Interviewer: How does a small helical binder cover greasy side chains that lie among lysines, glutamates and exposed backbone? That is the problem posed by this PRC-barrel domain-containing protein from Proteinivorax.

The target sequence is: MKRLSYLMGMPLLAIDKGEKVGELCEGYLNTQEHSIGGFILKKGTIITQPFGVFPNQVNVGESAIVLKEKEQPQVLDLPQHCFPYTKIKEKPIYTKNGENLGNIQDILFLKENGKILGFEVSDGIINDILNGRGIIPVPSSTIYGKDTIVVPNEVIDMANKQLALEDLKIHLENLDKNTSLDNNSWDTVEQY

The starting minibinder is: MSPEDRMLLGLVVEFFRLVINGRPLDDLSREIDKLDDAQIDRFAELQDRFQPLVLAAARGEIN

In silico complex, binder last:
């Protein structure tokens, strides 16, 4: 797992050529796929598109981003639902009930496929509960609106830290006994 | 359920446990780094599918 801010300023390397191609300056979010949509070397302008790589063209290392064999950066023709992280970062986060969770400070994602797992958040009720910044888990049902980001109401319970691991394990075991989880590959949660 | 899905769901529950309790994710991140591409994709699917259920459980709203 990686934080998006940690990647900013990292070199993009073509190891097969021993070359530094550029440095990451921006990330784009694919708001429909709930994932990182691109890593940008050169930002677009009014008349130019951004230049960079898609997540599947690279391996994210500890100190560098590495082009996969035979991959190259290109002009990114990003879908209309892809937005620069800087635009998304400025939007406040609300629950469906209108509770202000705060603003995105960073994005936690899977470096291998770009899937977003959570937001690091501050300056809302999360700040009062966590004494500053904290991570909230965010589902693919998250709404990236024009002015706000909207998450399910259940996210507020995570912020209150009311869940004990044992209670979760017992609850999941009861669901398995009393209801069918409509999951093609999942029947039980034995660890939890 | 497959042993692999059982292992991956264990990582998913650990993710939610650490996040809910405001604990560091470093050790979990190292375990996830050991997964192959298919396991990573499956982990992401399971994490997303079970998130509403885990959050509802945290509120005590599920029978």
């Amino acid at each position: 797992m990686k934080r998006l801010s940690y990647l900013m300023g990292m070199p993009l390397l073509a190891i097969d050529k021993g070359e530094k191609v550029g440095e990451l300056c921006e990330g784009y979010l694919n708001t429909q796929e709930h994932s990182i949509g691109g890593f940008i070397l050169k930002k677009g302008t009014i008349i130019t598109q951004p230049f960079g790589v898609f997540p599947n063209q690279v391996n994210v290392g500890e100190s560098a981003i590495v082009l996969k064999e035979k991959e190259q950066p290109q002009v990114l023709d990003l879908p209309q639902h892809c937005f620069p992280y800087t635009k998304i970062k400025e939007k406040p986060i609300y629950t469906k009930n209108g509770e202000n969770l705060g603003n995105i400070q960073d994005i936690l994602f899977l470096k291998e496929n770009g899937k977003i797992l959570g937001f690091e958040v501050s300056d809302g009720i999360i700040n009062d509960i966590l004494n500053g910044r904290g991570i909230i888990p965010v589902p693919s049902s998250t709404i990236y609106g024009k002015d706000t980001i909207v998450v399910p109401n259940e996210v507020i319970d995570m912020a209150n830290k009311q869940l004990a691991l044992e209670d979760l394990k017992i609850h999941l075991e009861n669901l398995d006994k009393n209801t069918s989880l409509d999951n093609n590959s999942w029947d039980t949660v034995e660890q939890y | 359920m497959s042993p692999e899905d059982r292992m991956l769901l264990g990582l998913v529950v650990e993710f939610f446990r650490l996040v809910i309790n405001g604990r560091p994710l470093d050790d979990l991140s190292r375990e996830i780094d050991k997964l192959d591409d298919a396991q990573i994709d499956r982990f992401a699917e399971l994490q997303d599918r079970f998130q509403p259920l885990v959050l509802a459980a945290a509120r005590g709203e599920i029978n």

Designer: It has to bury nonpolar surface without stranding polar groups. All structures and binding effects here are computed, not measured. Each mutant is compared with its parent, the best design so far.

Interviewer: So if I introduce Q47F, L53A and I62R into the binder's third helix, does predicted binding go down?

Designer: No, it goes up, and this becomes the parent. F47 keeps the glutamine's contact with target L117 and adds K115, whose long hydrocarbon stem can suit a ring. A53 gives up target L172 and L175, and R62 loses a hydrogen bond to target H171. The binder also repositions, so no single mutation gets the credit.

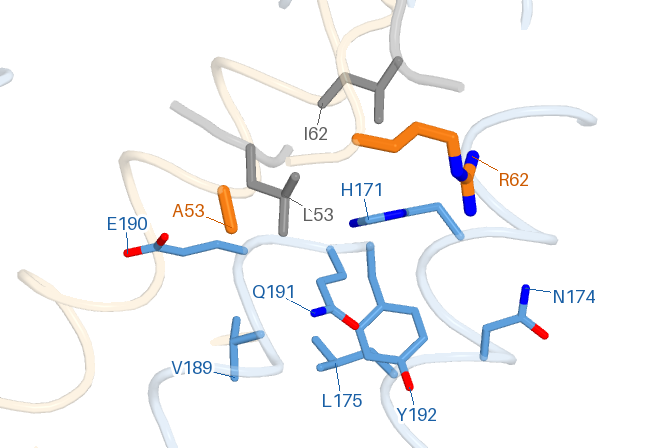
I62R and L53A near target H171, N174 and Y192, with old side chains gray, new ones orange and target residues blue. The close-ups each come from a single predicted structure, whose polar contacts are dashed; the text counts only contacts that most of the models share.

Interviewer: I40T, R42V and D48I would impair recognition of the target. True?

Designer: True, predicted recognition is badly impaired. In the third helix, T40 still meets target L110 and E112, and neither residue at 42 makes lasting contact. I48, however, cannot form the aspartate's salt bridge to target K115, a plausible cost.

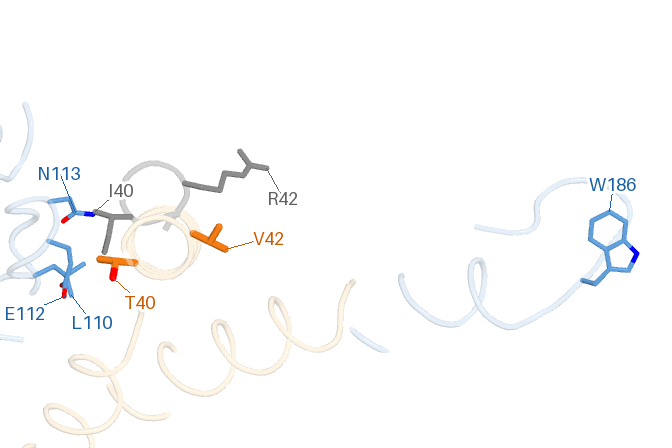
I40T and R42V with target L110, E112 and N113.

Interviewer: Describe the change in predicted affinity from R42H and F47M.

Designer: It falls. Position 42 stays off the target, while M47 only grazes target L117 and loses K115. A flexible methionine probably covers that patch less well than a flat ring.

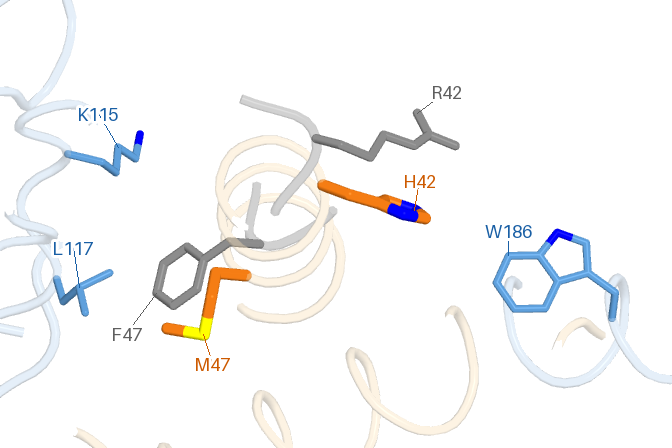
F47M and R42H with target K115, L117 and W186.

Interviewer: Would F47I with D48N help or hurt the interaction?

Designer: Hurt, and heavily, in the prediction. No reliable binding arrangement emerges, so the new contacts are unknown. The pair removes both the ring and the negative charge that engage target K115.

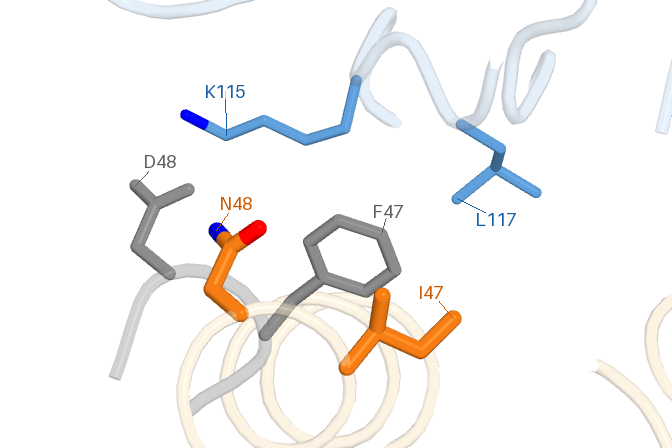
F47I and D48N with target K115 and L117.

Interviewer: Would the V54Y mutant be preferred over the parent?

Designer: Yes, it is predicted to bind better and becomes the parent. This third-helix valine touches only target M158. Tyrosine also reaches A164, L165 and L168 and hydrogen-bonds to the M158 backbone as the binder resettles. The larger side chain seems to fill a hydrophobic space that valine leaves open.

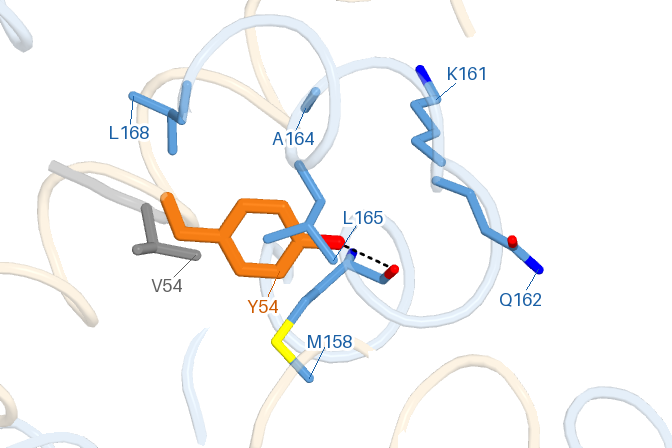
V54Y with target M158, A164, L165 and L168.

Interviewer: How do F47L and E61Q look for binding?

Designer: Very poor, with no trustworthy complex predicted. In the parent, F47 covers target K115 and L117, and E61, near the binder's end, rests against target K161. Losing the ring or the charge beside that lysine could matter.

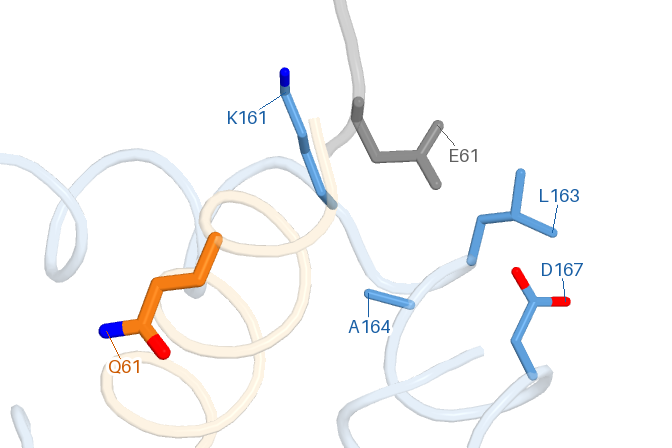
E61Q, laid onto the parent's pose, with target K161, L163 and D167.

Interviewer: So if I introduce Q51F, does binding go down?

Designer: No, predicted binding holds about steady, and the parent stays. Midway along the third helix, Q51 hydrogen-bonds to the backbone of target V138. Phenylalanine trades that bond for nonpolar contact with target P137, V138, P139 and M158, apparently an even exchange.

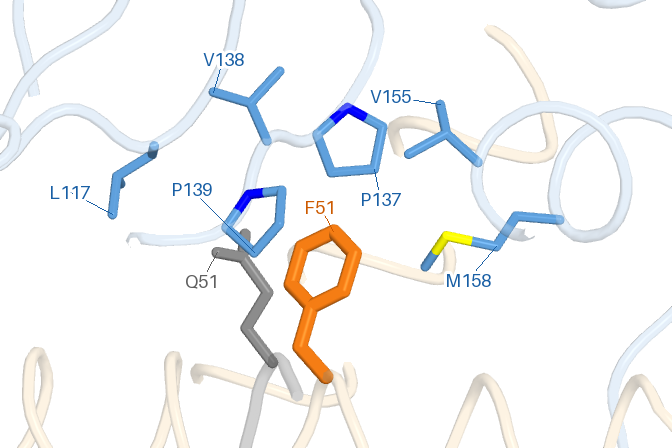
Q51F with target P137, V138, P139 and M158.

Interviewer: I20A with E31R would impair recognition. True?

Designer: Not true; predicted recognition improves, and both are carried forward. In the first helix, position 20 moves from target Q162 to K161. Position 31, in the second, has no stable contact either way. Binder L55 and A58 gain target P152 and E154 respectively, so the smaller alanine may let the helices settle. Binder Y54 loses its hydrogen bond, which suggests that bond is dispensable.

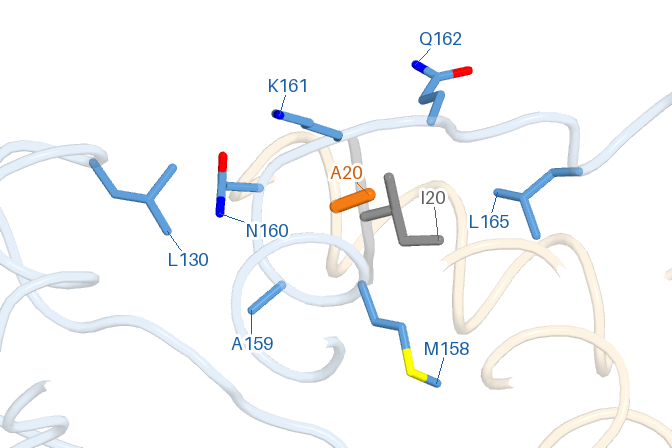
I20A with target M158, K161 and Q162.

Interviewer: What happens to predicted affinity with F16W and Q51S?

Designer: It falls. In the first helix, W16 keeps target P137 and M158 but swaps L165 for I136, and the binder shifts. S51 loses the bond to target V138 without the packing that phenylalanine offers there. Either the bulkier ring or the short serine could be responsible.

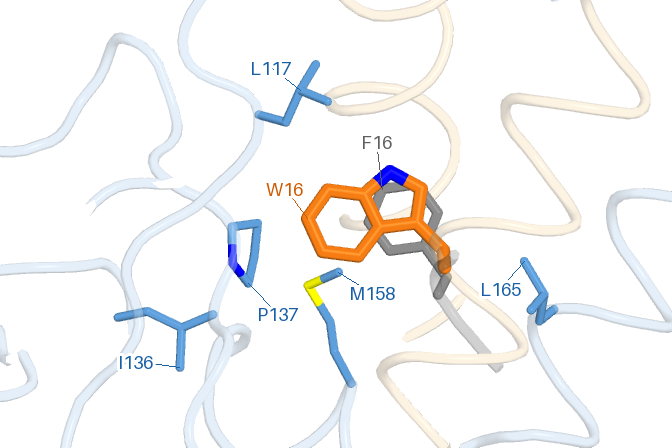
F16W with target I136, P137, M158 and L165.

Interviewer: Would A20I, A58V and R62I help or hurt?

Designer: They are predicted to hurt. I20 moves from target K161 to M158 and A159, and V58 extends from target E154 to D157, M158 and K161. But R62 has by now settled into a salt bridge with target D157, and isoleucine loses it, just brushing target V189. Extra nonpolar contact seems not to repay that.

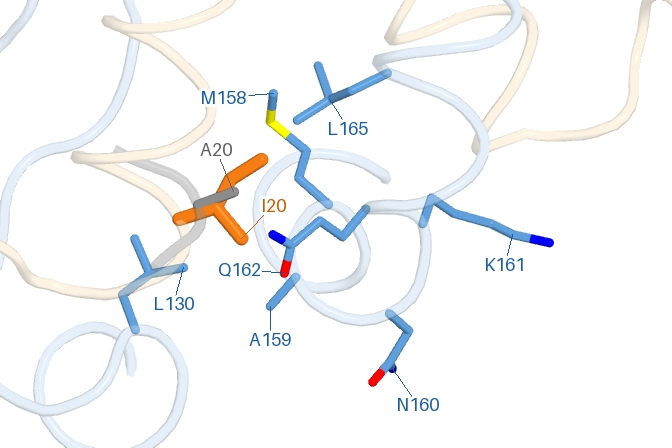
A20I with target M158, A159 and K161.

Interviewer: Would a mutant with G10W and G22Y be preferred over the parent?

Designer: No, the parent is predicted to bind far better. Both glycines only skim the target. W10, in the first helix, reaches target V189, E190 and Y192, while Y22, in the following loop, meets target L130 and hydrogen-bonds to the A159 backbone. Yet the binder shifts and its R6 loses a salt bridge to target E173. The rings may push it out of place, or the loop may need glycine's flexibility.

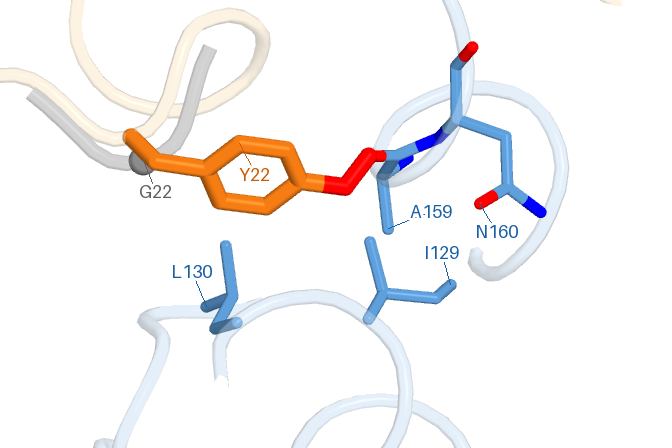
G22Y with target I129, L130 and A159.

Interviewer: How do L28F and A57V look?

Designer: Promising: predicted binding improves, and this is the new parent. In the second helix, F28 reaches the target's M1, which leucine was not holding, and methionine packs well against aromatic rings. V57, previously an alanine out of contact, lightly touches target L168. The ring is the likelier contributor, though it is not isolated.

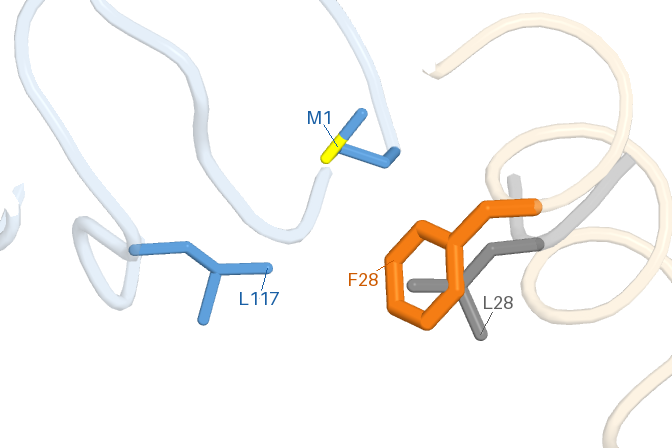
L28F with target M1 and L117.

Interviewer: So if I introduce A20V, I32M and F47L, does binding go down?

Designer: Yes, predicted binding drops. V20 exchanges target K161 for M158, A159 and Q162. M32, in the second helix, loosens the isoleucine's hold on target M1, and L47 only grazes target K115 and L117. Weaker packing at those two patches could explain it.

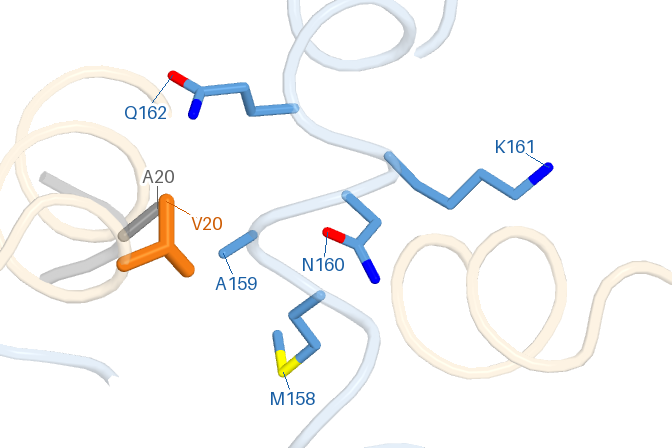
A20V with target M158, A159, K161 and Q162.

Interviewer: F50M would impair recognition. True?

Designer: True, the predicted loss is large. From the third helix, F50 spans target L165, L168 and L172. Methionine misses L165, the binder shifts, and its R6 and L9 leave target E173 and K169. A broad, rigid ring seems to anchor it on this leucine-rich helix.

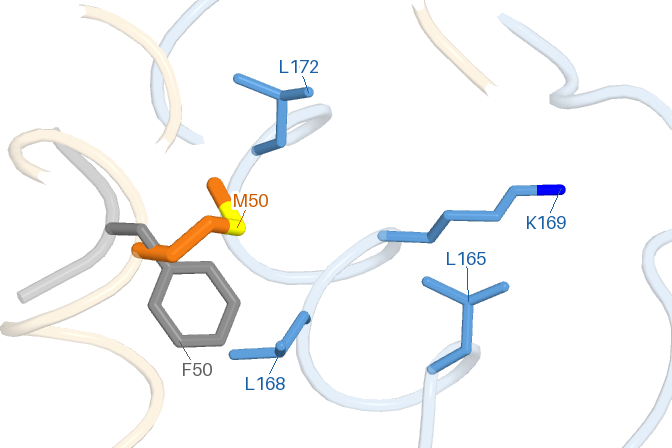
F50M with target L165, L168 and L172.

Interviewer: Describe the change in predicted affinity from D33Y.

Designer: It falls sharply. In the second helix, Y33 keeps the aspartate's hydrogen bond to the target's M1 backbone and adds packing against target M1 and K111. Those local contacts don't explain the loss. The binder does shift, and again its R6 and L9 leave target E173 and K169.

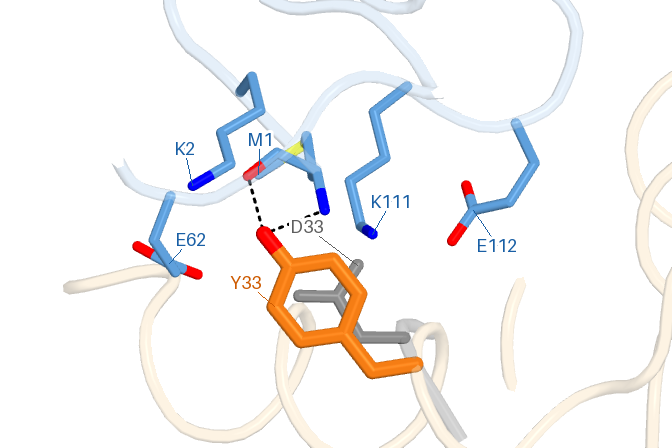
D33Y with target M1, K111 and E112.

Interviewer: Which design comes out best overall?

Designer: The one carrying I20A, L28F, E31R, Q47F, L53A, V54Y, A57V and I62R. Its modelled interface is confident, and it is predicted to bind far better than the start.

Its sequence is: MSPEDRMLLGLVVEFFRLVANGRPLDDFSRRIDKLDDAQIDRFAELFDRFQPAYLAVARGERN

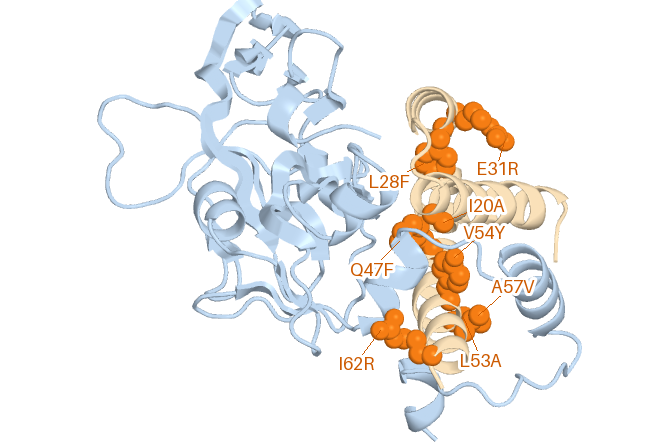
The final complex, with the target pale blue, the binder pale orange and side chains changed from the start as orange spheres.

Interviewer: What does this target want from a binder?

Designer: The predictions favor aromatic rings on its nonpolar patches. The clearest evidence, from single mutations, is for binder F50 and Y54 against the target surface formed by M158, L165, L168 and L172. Grouped mutations also support binder F47 over target K115 and L117, and binder F28 and I32 around target M1.

Around those patches, they favor complementary charges, with binder D48 facing target K115 and binder R62 facing target D157. Binder position 20 appears best kept small, while 51 accepts either a hydrogen-bonding glutamine or a well-packed phenylalanine.

They disfavor giving up the rings at binder positions 47 and 50, putting tyrosine at 33, or placing large rings at both glycines, 10 and 22. Added contact can come with weaker predicted binding when the rest of the binder moves out of place.